Designing a nanobody against a bacterial acetyltransferase

The target is a bacterial acetyltransferase.

Target sequence: MFLLHRPTQVLVEILELSDLFDPFKAEVLGRSHAGEELQDPALFPKAEMRFPSEESLPICWLDGHYREHLHLGQSRMAVS

Starting nanobody sequence: QVQLQESGGGLVQAGGSLRLSCAASGFTGSLEAAGWYRQAPGKEREFVAAILNTGALVYADSVKGRFTISRDNAKNTVYLQMNSLKPEDTAVYYCAALFFRSGRYDFYWGQGTQVTVSS

Predicted starting complex, target first:
Amino acid sequence: MFLLHRPTQVLVEILELSDLFDPFKAEVLGRSHAGEELQDPALFPKAEMRFPSEESLPICWLDGHYREHLHLGQSRMAVS
Amino acid sequence: QVQLQESGGGLVQAGGSLRLSCAASGFTGSLEAAGWYRQAPGKEREFVAAILNTGALVYADSVKGRFTISRDNAKNTVYLQMNSLKPEDTAVYYCAALFFRSGRYDFYWGQGTQVTVSS
Repeated sequence: MFLLHRPTQVLVEILELSDLFDPFKAEVLGRSHAGEELQDPALFPKAEMRFPSEESLPICWLDGHYREHLHLGQSRMAVS
Repeated sequence: QVQLQESGGGLVQAGGSLRLSCAASGFTGSLEAAGWYRQAPGKEREFVAAILNTGALVYADSVKGRFTISRDNAKNTVYLQMNSLKPEDTAVYYCAALFFRSGRYDFYWGQGTQVTVSS
């Protein structure tokens, strides 16, 4: 899975997807794809990541204190 | 509008098995990832398993070797086979899906299905 690192505007290949999906992990192991050269793996703050089309990541990937408010089939994201 | 419907929950003895299903309807865009989260009473919602459009399978450490995620593209359905169930697996299980449509990523939740594992 590739995500956009907003501060650098490069695509990052996510190397450990279980950490991405875990709301209690603030960072994710990834590899920047800048031009044709692959970089060494590094930790990226999830708060700095977006989808390649620049949408925000789901709150359930970002915030371990997220409480889903299941009322009438709705989810309510925690505001930080 | 995409909707996700879980089924297959219920009461089971420790050491038993259940198979959860998540059927997607509303048929828009491409399914990029689908998976399962769970929430026990008084706890935060936690990641369980995911399957990506690449076929990659992803599991939380607490379920590795016991749970298997799979997908039937013809039925637009994702399955979670849960074996060797433990009382700590008791939770509401939520299907989640990430779609890509018209240049955008959209994330959806199901309604949840209760799984209860008795000792």

Effects on binding are judged from predicted complexes, so structures and outcomes alike are computed rather than measured.

1. Is changing the nanobody's Leu98 to Asn predicted to strengthen or weaken binding? Result: It is predicted to weaken it, so the starting design remains the running best. Leu98, in the CDR3 loop, rests against the target's Phe51, whereas the Asn variant cannot be placed reliably on the target. Asn is close to Leu in size but polar, which probably makes it a poorer partner for an aromatic ring.

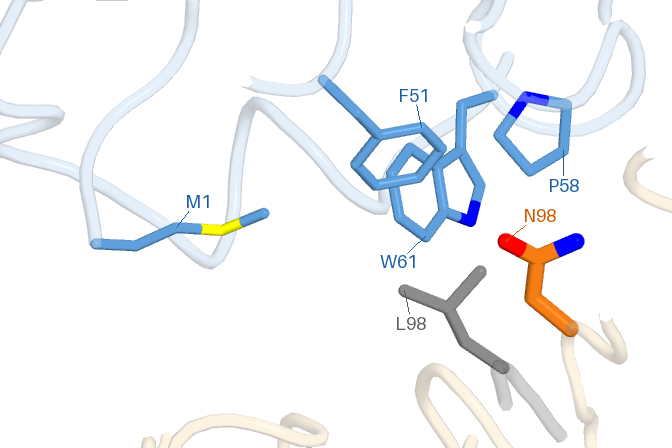
Leu98 to Asn near target Met1, Phe51, Pro58 and Trp61, with the old side chain gray, the new one orange and the target's residues blue. Here and below, any dashes link polar atoms that lie close in one sampled model; some don't hold up in repeat predictions, and the text doesn't count them.

2. True or false: compared with the running best, Leu98 to Gly in the nanobody changes predicted binding very little. Result: False; predicted binding deteriorates sharply, and Leu98 stays. The model finds no dependable arrangement for this complex. Gly has no side chain to lay against target Phe51, and it may also make CDR3 more flexible.

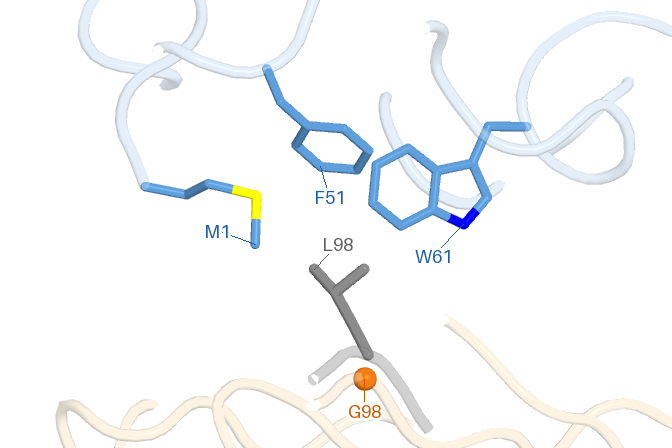
Leu98 to Gly, laid onto the earlier design's pose, with target Met1, Phe51 and Trp61.

3. How should the nanobody's Asp106 to Thr variant rank against the running best? Result: About level in predicted binding, and it is not carried forward. Neither residue keeps a steady contact with the target from this CDR3 position, which may be why the charge matters little. The neighbouring binder residue Arg104 gains a contact with target Glu55, without evident benefit.

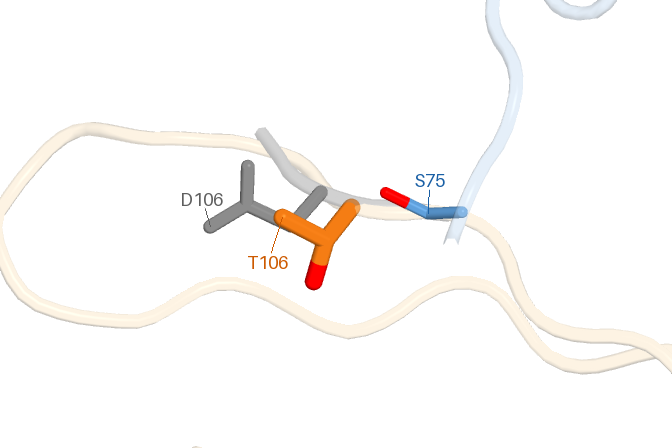
Asp106 to Thr, with target Ser75.

4. Should we worry about changing the nanobody's Tyr105 to Leu? Result: Yes, binding is predicted to worsen, so Tyr105 stays. This CDR3 tyrosine lies against target Phe51, Pro52 and Glu55 and has a backbone hydrogen bond to Glu55. With Leu, the binder's placement becomes uncertain. Leu is hydrophobic but has no flat ring, so shape may count for more than oiliness along this target loop.

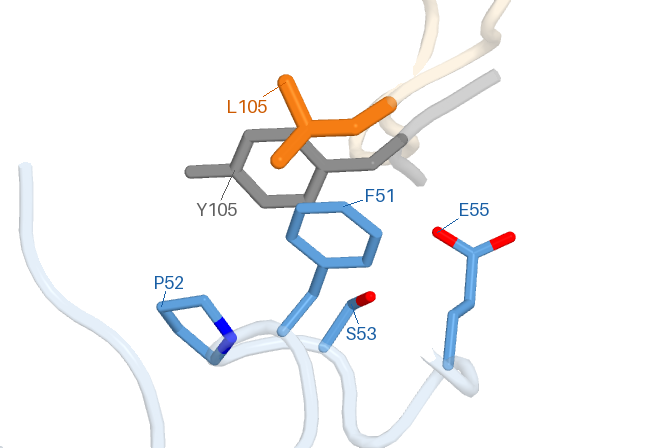
Tyr105 to Leu, with target Phe51, Pro52, Ser53 and Glu55.

5. Is the nanobody's Leu98 to Tyr variant predicted to bind more strongly or more weakly? Result: More weakly in the prediction, and it is set aside. An aromatic ring might seem a natural partner for target Phe51, which Leu98 touches, yet no trustworthy model of the complex emerges. Tyr may be too bulky, or its hydroxyl too polar, for the space Leu fills.

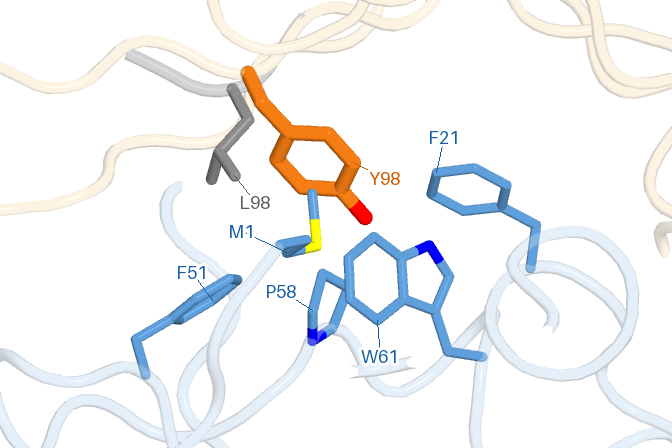
Leu98 to Tyr, with target Met1, Phe21, Phe51, Pro58 and Trp61.

6. True or false: Leu52 to Gln in the nanobody leaves predicted binding nearly unchanged. Result: False; predicted binding deteriorates, and the substitution is dropped. Leu52, in CDR2, touches target Met1, Leu17 and Phe21. Gln may give up that packing without supplying anything in exchange, but its position is too uncertain to tell, and one substitution cannot speak for every polar residue.

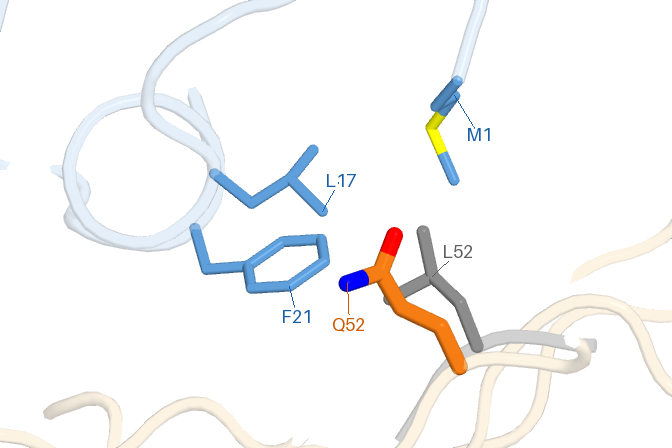
Leu52 to Gln, with target Met1, Leu17 and Phe21.

7. Where does the nanobody's Tyr105 to Ile variant rank against the running best? Result: Below it in predicted binding, so Tyr105 stays again. The variant has no well-defined fit to compare with the tyrosine's contacts at target Phe51, Pro52 and Glu55. As with Leu, a branched aliphatic side chain seems a poor stand-in for a ring.

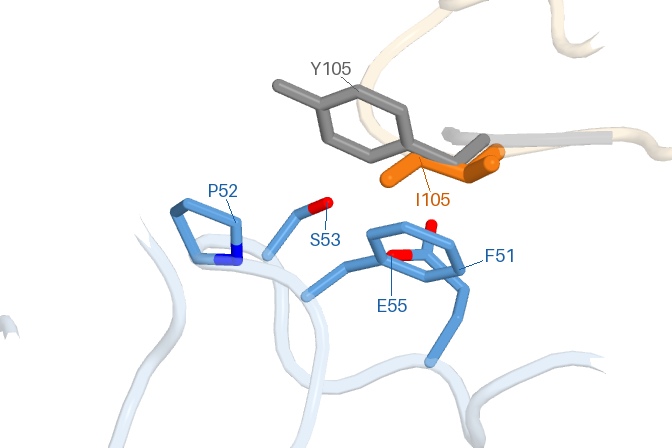
Tyr105 to Ile, laid onto the earlier design's pose, with target Phe51, Pro52, Ser53 and Glu55.

8. Should we worry about changing the nanobody's Val58 to Gly? Result: No, it is predicted to enhance binding greatly, and the variant becomes the running best. Val58, in CDR2, presses against target Leu17, Ser18 and Phe21, all helical residues, while Gly only grazes Leu17 and Ser18. Elsewhere, binder Phe47 gains contact with target Asp22, binder Ala50 with target Leu17, and binder Phe107 with target Trp61, although binder Leu52 loses target Phe21. Removing the side chain plausibly lets the helix settle more snugly against the nanobody.

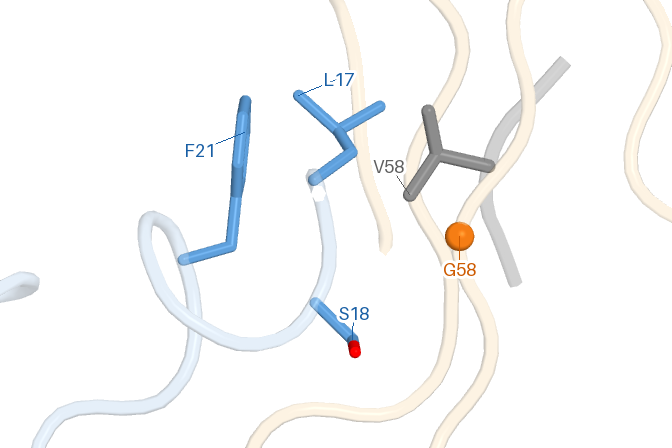
Val58 to Gly, with target Leu17, Ser18 and Phe21.

9. Is changing the nanobody's Ala50 to Ser predicted to strengthen or weaken binding? Result: It is predicted to weaken it severely, so Ala50 stays. Both residues touch target Leu17 and Phe21 from CDR2, so the contacts alone do not explain the drop. A likely cause is the cost of burying a hydroxyl against nonpolar side chains that offer it no good hydrogen bond.

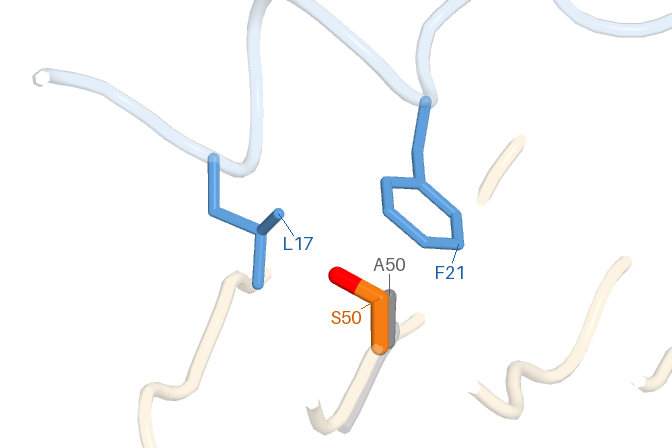
Ala50 to Ser, with target Leu17 and Phe21.

10. True or false: Phe107 to Asp in the nanobody makes little difference to predicted binding. Result: False; predicted binding falls steeply, and Phe107 is retained. In the running best, this CDR3 residue lies against target Pro58, Cys60, Trp61 and Ser75, with a backbone-to-backbone hydrogen bond to Ser75. The Asp variant cannot be positioned with confidence. A small, charged side chain is presumably ill suited to this largely nonpolar patch.

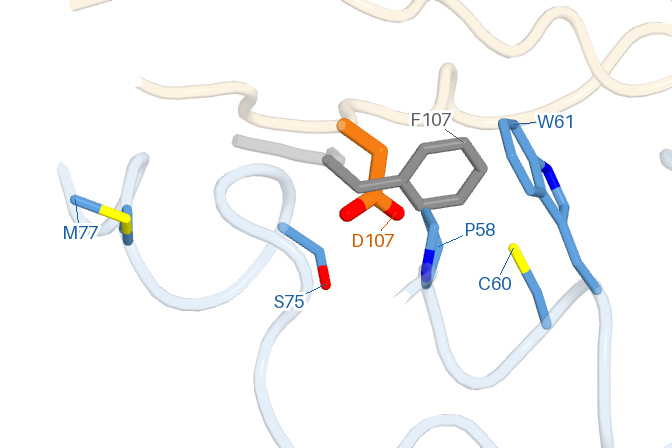
Phe107 to Asp, with target Pro58, Cys60, Trp61, Ser75 and Met77.

11. How should the nanobody's Gly58 to Gln variant rank against the running best? Result: Far below it in predicted binding, so Gly58 stays. Gly only brushes target Leu17 and Ser18, and with Gln the arrangement of the complex is unclear. Light contact need not mean spare room, since a long side chain here may push the helix away.

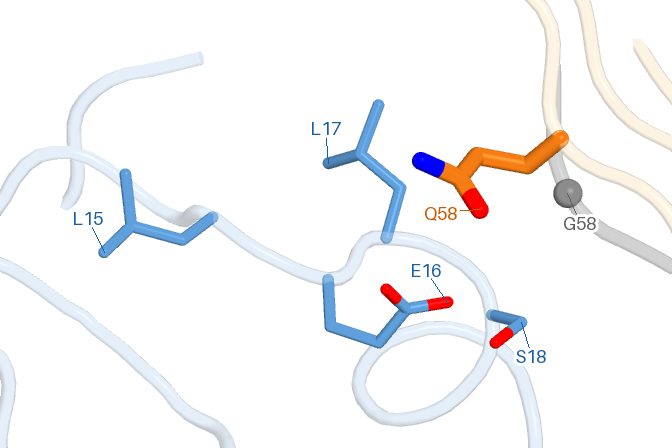
Gly58 to Gln, with target Leu15, Glu16, Leu17 and Ser18.

12. Is Ala56 to Leu in the nanobody a cause for concern? Result: No, it is expected to enhance binding, and Leu56 joins Gly58 in the running best. Ala56, in CDR2, hardly reaches target Leu17, whereas Leu sits firmly against it. Binder Ala33 also gains contact with target Phe21. The longer side chain probably helps by covering more of the helix's nonpolar surface.

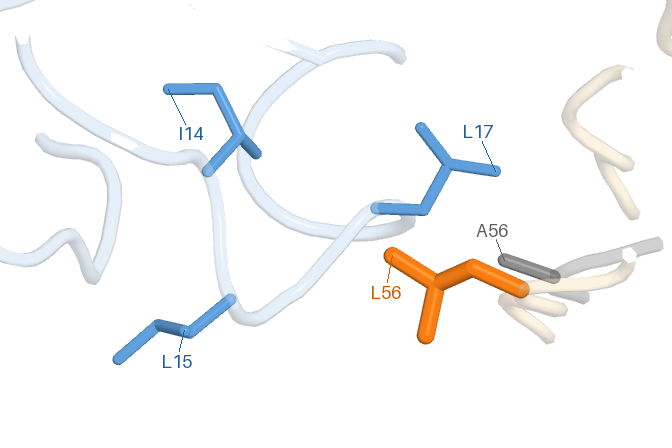
Ala56 to Leu, with target Ile14, Leu15 and Leu17.

13. Is the nanobody's Leu98 to Arg variant predicted to bind more strongly or more weakly? Result: Far more weakly in the prediction, and it is discarded. Where Leu meets target Phe51, Arg would bring a long, charged side chain, and the model settles on no convincing complex. Taken with Asn, Gly and Tyr, this suggests a site that prefers a medium-sized nonpolar residue.

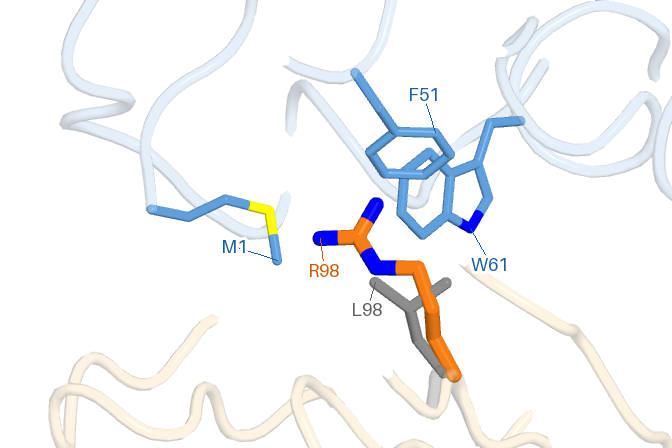
Leu98 to Arg, laid onto the earlier design's pose, with target Met1, Phe51 and Trp61.

14. True or false: Ala34 to Ser in the nanobody changes predicted binding very little. Result: True, and the running best keeps Ala34. This CDR1 residue only skims target Phe21, and Ser makes no lasting contact. Binder Ala33 loses its contact with target Phe21 at no evident cost. The same swap is costly at binder position 50, probably because that residue is more directly engaged with the target.

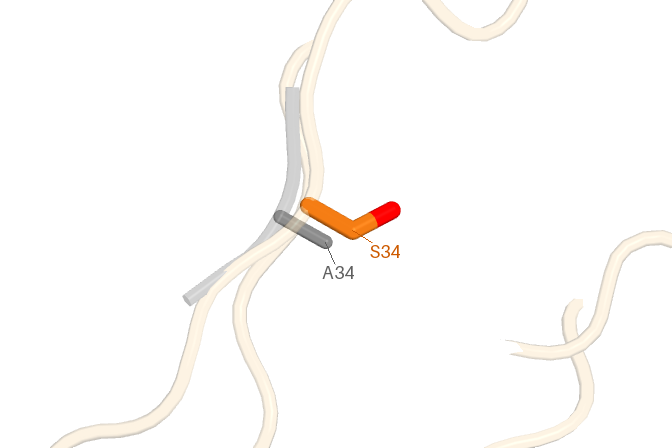
Ala34 to Ser, with no target residue close enough to be drawn.

15. Where does the nanobody's Tyr105 to His variant rank against the running best? Result: About level in predicted binding, so it is not adopted. His keeps the tyrosine's contact with target Phe51 and the backbone hydrogen bond to target Glu55, and adds a side-chain hydrogen bond to Glu55. Meanwhile, binder Tyr37 loses its hydrogen bond to target Trp61, and binder Arg104 its salt bridge with Glu55. Gains and losses may cancel, and another flat ring appears acceptable here.

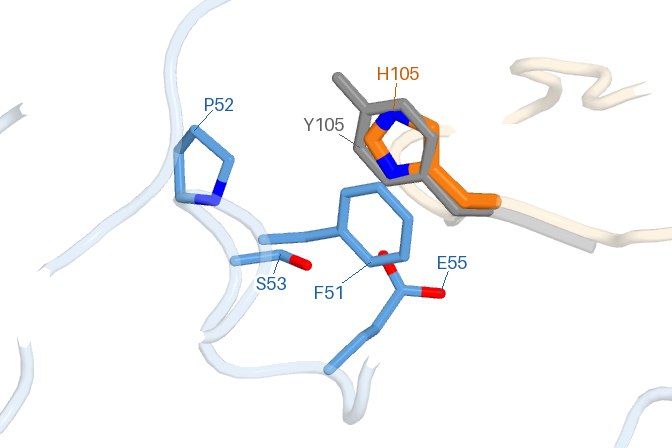
Tyr105 to His, with target Phe51, Pro52, Ser53 and Glu55.

16. Is Tyr105 to Gln in the nanobody a cause for concern? Result: Yes, binding is predicted to worsen greatly, and Tyr105 remains. Gln preserves the contact with target Phe51 and the backbone hydrogen bond to target Glu55, and even adds a hydrogen bond to target Ser53, so the contacts do not account for the loss. Of the residues tried here, only Tyr and His fare well, which points to the aromatic ring as the useful feature.

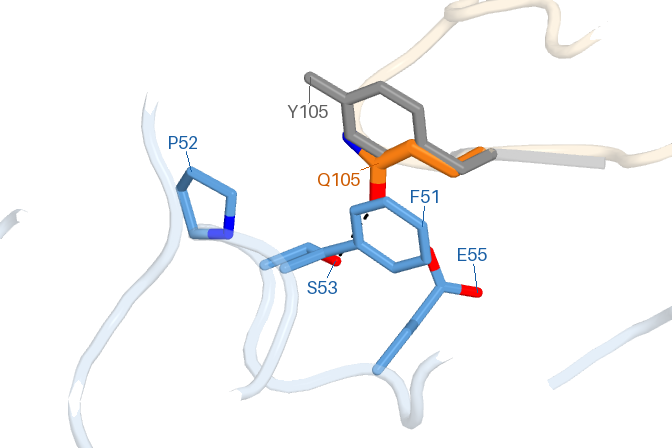
Tyr105 to Gln, with target Phe51, Pro52, Ser53 and Glu55.

17. Is changing the nanobody's Gly58 to Ile predicted to strengthen or weaken binding? Result: It is predicted to weaken it drastically, so Gly58 is kept. Gly makes only glancing contact with target Glu16, Leu17 and Ser18, and the Ile variant has no reliable placement. Since nonpolar Val and Ile and polar Gln all trail Gly by a wide margin, bulk is the likely problem.

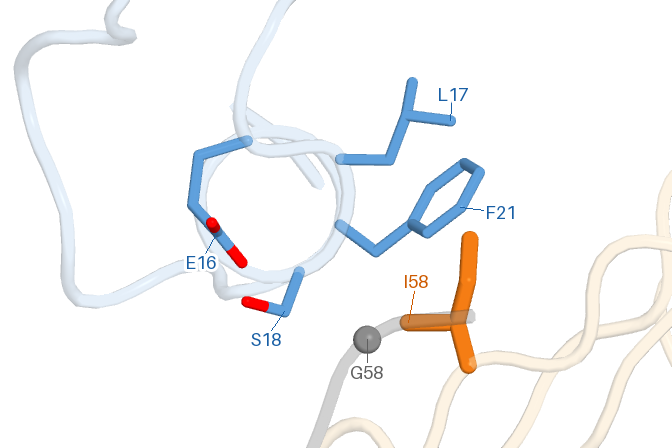
Gly58 to Ile, with target Glu16, Leu17, Ser18 and Phe21.

18. True or false: Leu52 to Asp in the nanobody leaves predicted binding nearly unchanged. Result: False; predicted binding improves, and the variant becomes the running best. Asp keeps the leucine's contacts with target Met1 and Leu17 and adds a hydrogen bond to the Met1 backbone. Binder Leu56 gains contact with target Leu15, binder Tyr94 with target Leu70, and binder Tyr105 with target Glu55, while binder Arg104 loses its salt bridge with Glu55. The short side chain may hold its carboxylate at a good distance for the new hydrogen bond. Gln is longer and uncharged, but it was tried before Gly58 and Leu56 were in place, so the two are not directly comparable.

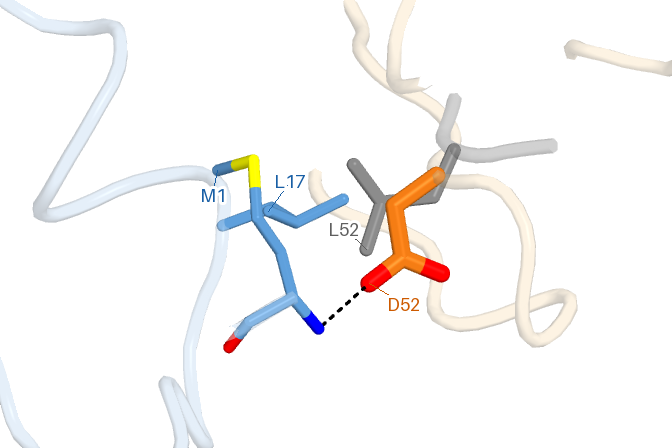
Leu52 to Asp, with target Met1 and Leu17.

The best design overall carries Val58 to Gly, Ala56 to Leu and Leu52 to Asp. It is predicted to bind far better than the starting nanobody, and its interface is modelled with confidence.

Final nanobody sequence: QVQLQESGGGLVQAGGSLRLSCAASGFTGSLEAAGWYRQAPGKEREFVAAIDNTGLLGYADSVKGRFTISRDNAKNTVYLQMNSLKPEDTAVYYCAALFFRSGRYDFYWGQGTQVTVSS

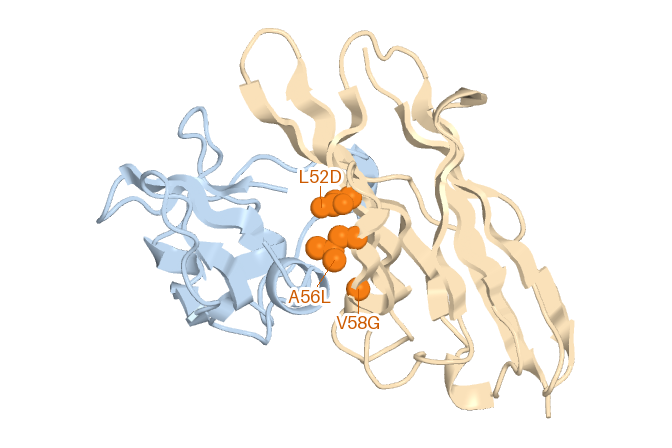
The whole final complex, with the target pale blue, the binder pale orange and the side chains that differ from the start as orange spheres.

What does this target want from a binder? Around the target's helical Leu17, Ser18 and Phe21, the predictions favor a close fit from CDR2: no side chain at binder position 58, a small nonpolar Ala at 50, and a larger nonpolar Leu at 56. In that setting they prefer Asp at 52, where it can hydrogen bond to the backbone of target Met1.

In the binder's CDR3, they favor Leu at 98 against target Phe51, a flat ring such as Tyr or His at 105 beside target Phe51 and Glu55, and Phe at 107 over target Pro58, Cys60 and Trp61. The binder's framework aromatics also take part, though no variant tests them: Tyr37 hydrogen bonds to target Trp61 and the Phe21 backbone, Phe47 lies against target Ser18, Phe21 and Asp22, and Trp109 meets target Cys60 and Ser75.

The predictions argue against bulk at binder position 58, a hydroxyl at 50, a polar, oversized or missing side chain at 98, loss of the ring at 105, and a small charged residue at 107.